Interviewer: The target is an archaeal DUF309 domain-containing protein: MAPLGMSDDELWRAALRHHNACDYHEAHELFEDLWLELGNRADKDIVQALAQADALAVHLETGNLRAAQRLMRQLPQLAAALPDAWRGAELRPLREWVGTVGATIPPQGDVPPAERRPPPSIGERSG

The starting nanobody, numbered sequentially along its chain, is: QVQLQESGGGLVQAGGSLRLSCTVSGRTPSNYILGWFRQAAGKGREFVAAMRVRSGRTYHTDSVKGRFTISKDSAKNTMYLQMNSLKPEDTAVYYCAHMDAYSFGFTVEGADNWGQGTQVTVSS

The predicted pose of the binder on its target:
């Protein structure tokens, strides 16, 4: 049981709900809380990718391009390793979004102007 | 712009206690991370402890767990680091740091503002 009184499943569902409501700041904090409670590296890497994708969304919304650029040191590799689905959710659209948006943000130097779309919703798998 | 002011450093014997303070002023977002880092002579700055100010959740590096406690007095905009059972290896300049709420991993490069530092010296 998580120290905040929420189970891993409760944290997971809450993080998805906030992400899908475009509350990326809250989603990021819930994914980080889940990351702290998980025991294995593969799961931790998945959740870190999700948390950092939401942080990227916040930085793009607020125009903090230096913070977005710092994420490009780790996020592309973490996102590229995301499975197509995990814990009942489809992750491929988010992996593709990070790849597409990340390509417009060089890891150093000036960040060129570009039209950058917000991340997609994370949908549940059918059945 | 965030401004950070540390105080409470000094000389203390091994086994002793010390409480550091970090007072926050200026413009702050409603959610951010305050952290304590330290730098021993000739070494890099390392993470000690942090708090997410909105949730109150705290984090500690392994070498200080059980000995150091981080807390906050919101009325005074002040974060504290209570250091108990001090060891000579805790000797360092201690820095308060402001970190963006979206920082991950409590790293030096994630800090966007620093205090001036306060010296803690633990004698044997």
């Amino acid at each position: 049981m998580a120290p905040l009184g929420m189970s891993d499943d409760e944290l997971w569902r809450a993080a998805l709900r906030h992400h899908n409501a475009c509350d990326y700041h809250e989603a990021h904090e819930l994914f980080e809380d889940l990351w702290l409670e998980l025991g294995n590296r593969a799961d931790k890497d998945i959740v870190q990718a999700l948390a950092q994708a939401d942080a990227l969304a916040v930085h793009l919304e607020t125009g903090n391009l230096r913070a977005a650029q710092r994420l490009m040191r780790q996020l592309p590799q973490l996102a590229a390793a995301l499975p197509d689905a995990w814990r009942g959710a489809e992750l491929r659209p988010l992996r593709e979004w990070v790849g597409t948006v990340g390509a417009t943000i060089p890891p150093q130097g000036d960040v060129p102007p570009a039209e950058r779309r917000p991340p997609p919703s994370i949908g549940e798998r059918s059945g | 712009q965030v401004q950070l002011q540390e105080s409470g450093g000094g000389l203390v014997q091994a086994g002793g206690s010390l409480r550091l303070s970090c007072t926050v002023s200026g413009r702050t977002p409603s959610n951010y991370i305050l952290g304590w880092f330290r730098q021993a002579a000739g070494k890099g700055r390392e993470f000690v402890a942090a708090m997410r100010v909105r949730s109150g959740r705290t984090y500690h590096t392994d070498s200080v767990k059980g000995r150091f406690t981080i807390s906050k007095d919101s009325a005074k905009n002040t974060m504290y680091l209570q250091m108990n059972s001090l060891k000579p290896e805790d000797t360092a300049v201690y820095y308060c740091a402001h970190m963006d709420a979206y920082s991950f991993g409590f790293t030096v490069e994630g800090a966007d503002n620093w205090g001036q530092g306060t010296q803690v010296t633990v004698s044997s």

Designer: Every structure and binding effect here is computed, not measured.

Interviewer: Is binding lost with isoleucine in place of the binder's Thr107?

Designer: No, it's predicted to be preserved. In CDR3, threonine has no steady contact and isoleucine only grazes target Gln74. The starting design remains the running best.

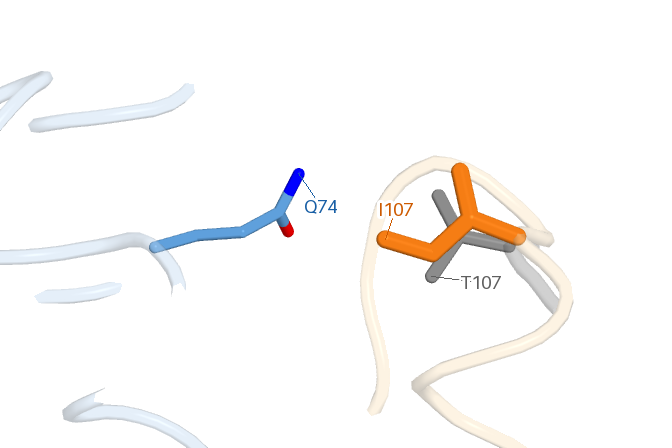
Isoleucine (orange) in place of Thr107 (gray), with target Gln74 (blue) and the old binder overlaid on the new pose. Dashes in these pictures mark polar contacts in a single prediction; the text counts only contacts that most of the models share.

Interviewer: Is the variant with serine in place of Asn31, glycine in place of Arg54 and serine in place of Phe104 a stronger or weaker binder?

Designer: Weaker, by prediction, with no reliable pose. Asn31 had hydrogen-bonded to target Glu29, Arg54 had no steady partner, and Phe104 had rested against target Glu32, Trp35, Gln48 and Ala51. Losing that ring is a plausible cause, though not isolated.

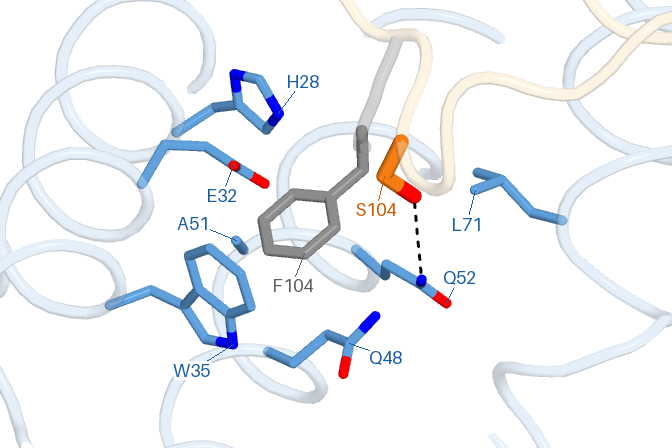
Serine in place of Phe104, with target Glu32, Trp35, Gln48 and Ala51.

Interviewer: Before I order arginine in place of Tyr59 and isoleucine in place of both Gly105 and Thr107, do they hurt binding?

Designer: No, they're predicted to help greatly. In CDR2, tyrosine simply lay against target Leu36. Arginine keeps that contact, forms salt bridges with target Glu32 and Asp33, and hydrogen-bonds to Glu29's backbone, so positive charge seems to suit this acidic helix. Binder Ile105 presses against Glu32, which glycine only brushed, while Ile107 stays peripheral. All three enter the running best.

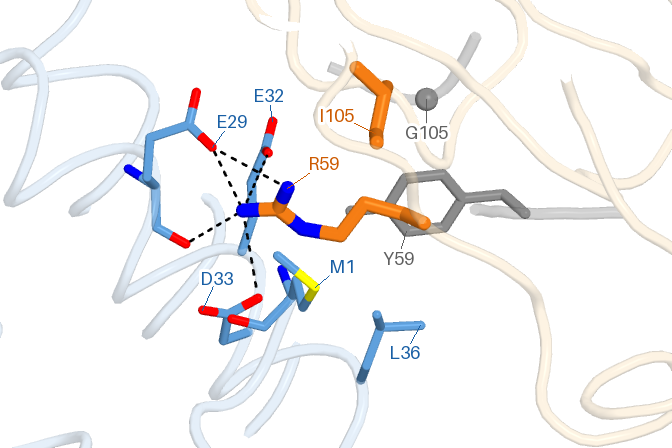
Arginine in place of Tyr59 and isoleucine in place of Gly105, with target Glu29, Glu32, Asp33 and Leu36.

Interviewer: How does restoring tyrosine in place of Arg59 and threonine in place of Ile107 change affinity?

Designer: It probably lowers it sharply, and no dependable pose is predicted. Since isoleucine at 107 was neutral alone, I suspect the loss of arginine's salt bridges. Ile105 by itself doesn't sustain the gain.

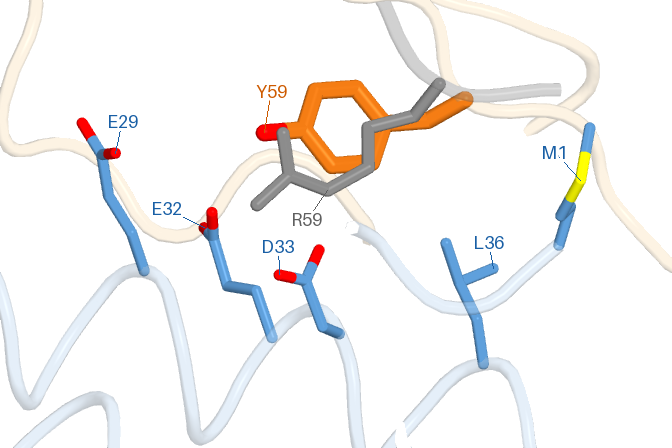
Tyrosine in place of Arg59, with target Glu29, Glu32, Asp33 and Leu36.

Interviewer: Tell me plainly whether glutamate in place of Asp100 helps or harms binding.

Designer: Neither, really, in the prediction. Either acid at this CDR3 position pairs with target Arg70. The running best keeps aspartate.

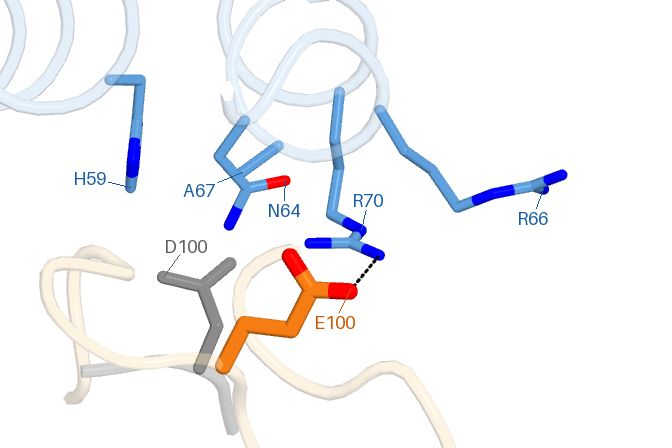
Glutamate in place of Asp100, with target His59, Ala67 and Arg70.

Interviewer: Is this binder improved by leucine in place of Arg52, tyrosine in place of Phe104 and serine in place of Asp112?

Designer: It appears not; predicted binding worsens greatly, without a trustworthy pose. Leucine cannot keep Arg52's salt bridge to target Glu29, and tyrosine's hydroxyl may crowd the site around target Trp35. Asp112 had only skimmed target Arg70. This round can't separate their effects.

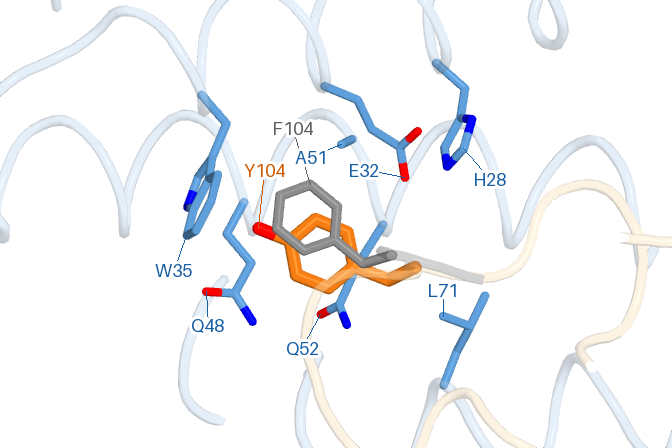
Tyrosine in place of Phe104, with target Glu32, Trp35, Gln48, Ala51 and Gln52.

Interviewer: Is binding lost with leucine in place of Phe106?

Designer: Yes, predicted binding declines. This CDR3 phenylalanine covers target Glu32, Trp35 and Leu36. With leucine the pose shifts, the side chain meets target Leu71 and Gln74 instead, and binder Arg57 and Arg59 each lose a salt bridge. The ring may help hold the binder's orientation.

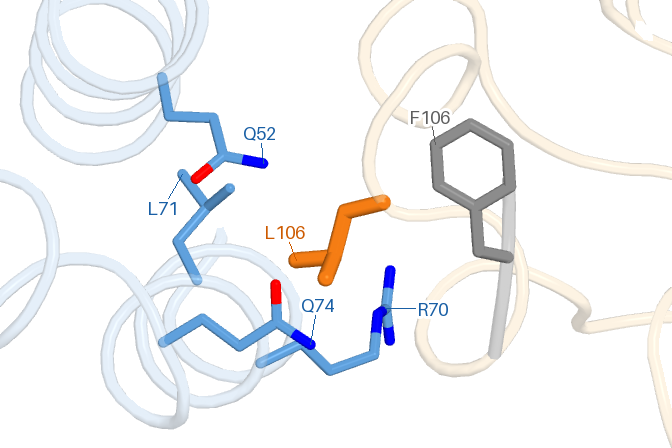
Leucine in place of Phe106, old binder overlaid on the new pose, with target Leu71 and Gln74.

Interviewer: With serine in place of Gly110 and leucine in place of Asp112, is the binder stronger or weaker than the running best?

Designer: Stronger, as modelled, and both CDR3 substitutions carry forward. Leucine lies against target Arg70, which aspartate hardly reached, perhaps using the arginine's hydrocarbon stem. Position 110 has no steady contact either way, but could influence the loop's shape.

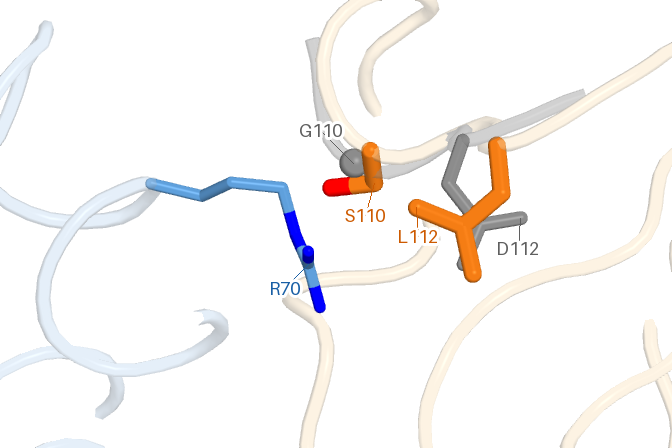
Leucine in place of Asp112 and serine in place of Gly110, with target Arg70.

Interviewer: Before I order glutamate in place of Arg52, leucine in place of Ile105 and tyrosine in place of Phe106, do they hurt?

Designer: Yes, predicted binding suffers. Position 52 loses its salt bridge to target Glu29 and brings negative charge toward an acidic surface. Leucine only brushes target Glu32, losing isoleucine's packing and backbone hydrogen bond. Tyrosine keeps phenylalanine's partners, making the other two likelier causes.

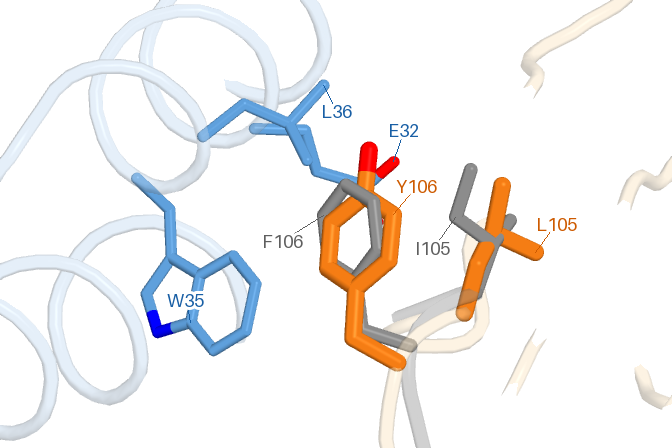
Tyrosine in place of Phe106 and leucine in place of Ile105, with target Glu32, Trp35 and Leu36.

Interviewer: How does glutamine in place of Phe106 change affinity?

Designer: It's expected to lower it greatly. Glutamine leaves the target's Trp35 patch for Gln74, the pose moves, and binder Arg57 loses two salt bridges. A polar amide seems a poor match for that greasy patch.

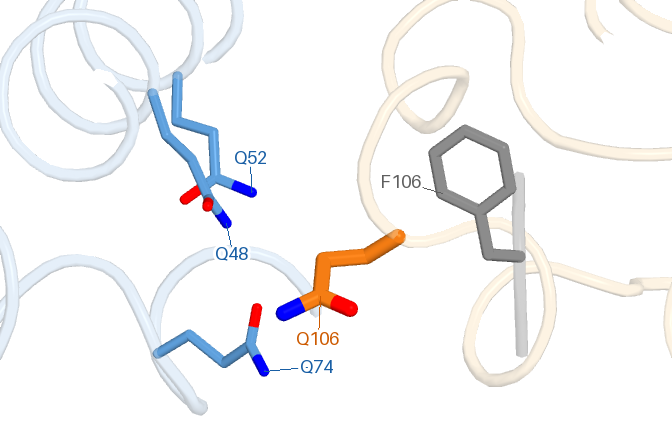
Glutamine in place of Phe106, old binder overlaid on the new pose, with target Gln48, Gln52 and Gln74.

Interviewer: Plainly, do asparagine in place of both Arg57 and Phe106, and serine in place of Glu109, help or harm?

Designer: They harm predicted binding badly, and the pose shifts. In CDR2, position 57 trades salt bridges with target Glu26 and Glu29 for a hydrogen bond to Asp33. Position 106 gives up its packing to hydrogen-bond with target Gln74, and 109 loses a glancing contact there. Lost charge and lost packing probably both matter.

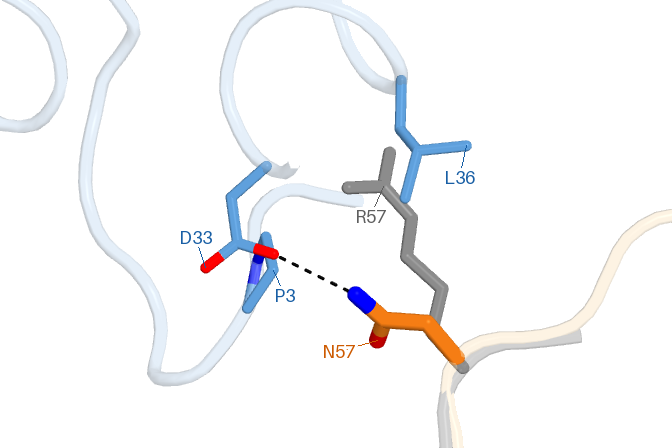
Asparagine in place of Arg57, old binder overlaid on the new pose, with target Pro3, Asp33 and Leu36.

Interviewer: Is the binder improved by tyrosine in place of Arg59, serine in place of Ile107 and aspartate in place of Leu112?

Designer: Apparently not; computed binding is far worse. Tyrosine retains only target Leu36, and aspartate scarcely reaches target Arg70. Serine gains a hydrogen bond to target Gln74, which seemingly can't offset the missing salt bridges and packing.

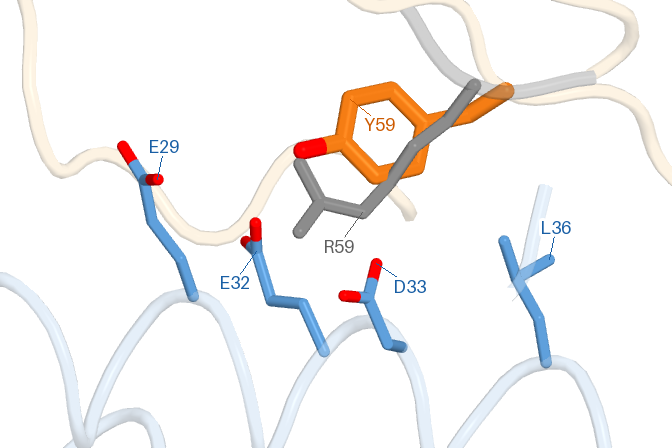
Tyrosine in place of Arg59, with target Glu29, Glu32, Asp33 and Leu36.

Interviewer: On the present running best, is binding lost with glutamate in place of Asp100?

Designer: No, a large gain is predicted, and glutamate is kept. The longer side chain still pairs with target Arg70 and now also reaches Ala67. Binder Tyr102 adds packing against target His28 and a backbone hydrogen bond to His59. This substitution was neutral before binder Ser110 and Leu112 arrived, so its benefit appears to depend on one or both.

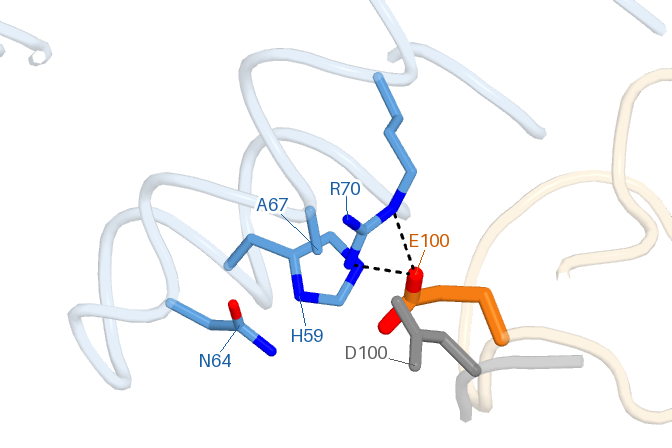
Glutamate in place of Asp100, with target His59, Asn64, Ala67 and Arg70.

Interviewer: Is the variant with serine in place of Arg57 and tyrosine in place of Leu112 stronger or weaker?

Designer: Weaker, by prediction. Serine gives up salt bridges to target Glu26, Glu29 and Asp33. Tyrosine still leans on target Arg70, but binder Glu100 loses its bridge there, so either substitution could contribute.

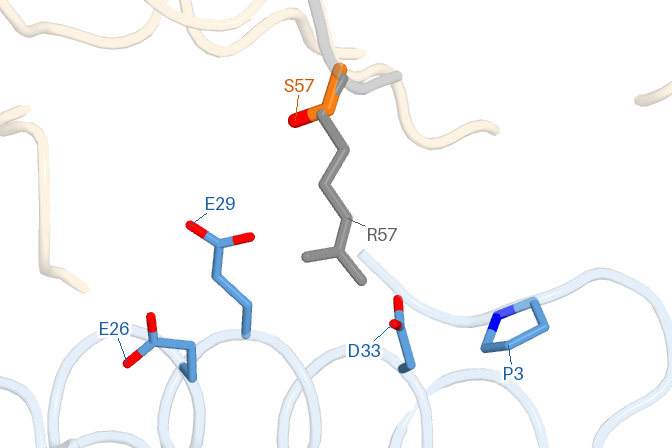
Serine in place of Arg57, with target Glu26, Glu29 and Asp33.

Interviewer: Before lysine in place of Arg57 goes on the order sheet, does it hurt binding?

Designer: No, it's predicted to be essentially neutral. Lysine misses target Glu26 but still pairs with Glu29 and Asp33, suggesting that positive charge is what counts. The running best keeps arginine.

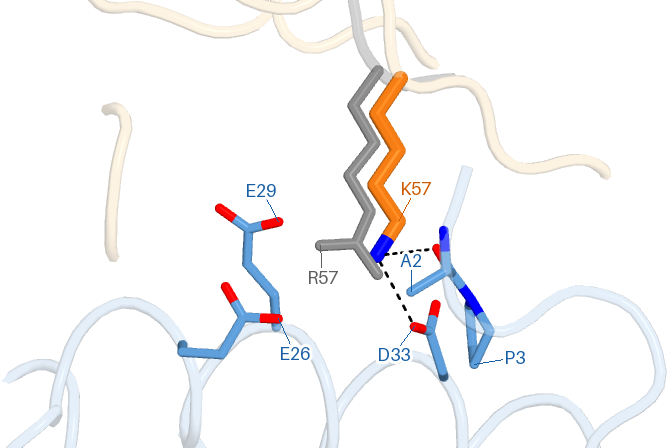
Lysine in place of Arg57, with target Glu26, Glu29 and Asp33.

Interviewer: How do leucine in place of Thr58, serine in place of Arg59 and leucine in place of Phe106 change affinity?

Designer: They're expected to lower it steeply. Position 58 loses only a faint touch on target Met1, and this time binder Leu106 keeps phenylalanine's partners. Serine loses all of Arg59's salt bridges, my main suspect, although leucine at 106 was also unfavorable alone.

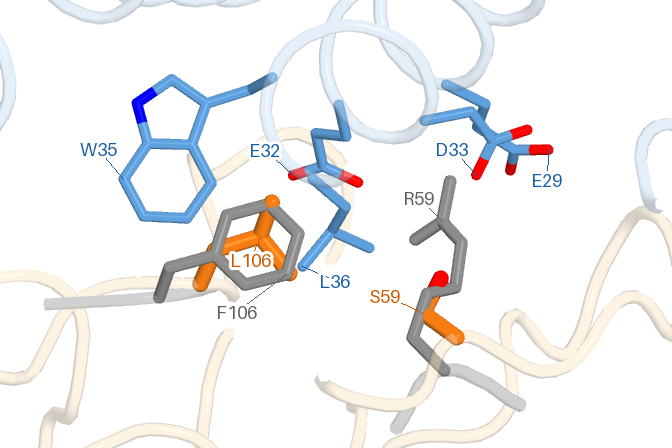
Leucine in place of Phe106 and serine in place of Arg59, with target Glu29, Glu32, Asp33, Trp35 and Leu36.

Interviewer: Which design is best overall?

Designer: The one carrying Arg59, Glu100, Ile105, Ile107, Ser110 and Leu112, predicted to bind far better than the start: QVQLQESGGGLVQAGGSLRLSCTVSGRTPSNYILGWFRQAAGKGREFVAAMRVRSGRTRHTDSVKGRFTISKDSAKNTMYLQMNSLKPEDTAVYYCAHMEAYSFIFIVESALNWGQGTQVTVSS

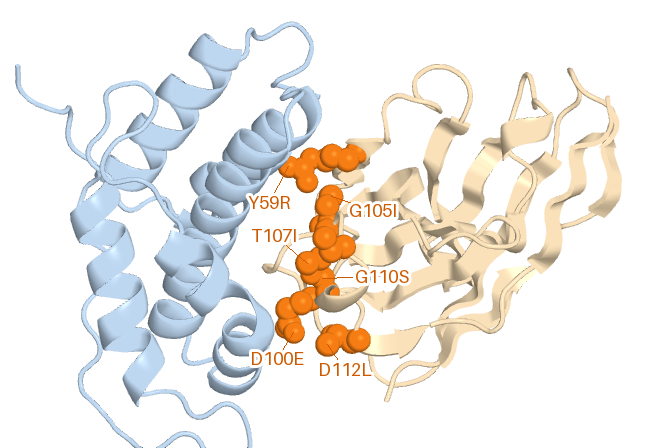
The final complex, with the target pale blue, the binder pale orange and side chains that differ from the start as orange spheres.

Interviewer: What does this target want from a binder?

Designer: The predictions favor positive charge in CDR2, facing target Glu26, Glu29, Glu32 and Asp33: arginine at binder positions 52 and 59, and arginine or lysine at 57.

In CDR3 they favor phenylalanines at 104 and 106 against target Trp35, with binder Ile105 on target Glu32. Binder Tyr102 lies among target His25, His28, Val58 and His59, though no round varies it. Around target Arg70, they favor binder Glu100 together with Ser110 and Leu112.

They argue against smaller or amide side chains at 106 and, from combined substitutions only, against altering Phe104 or removing CDR2's positive charges.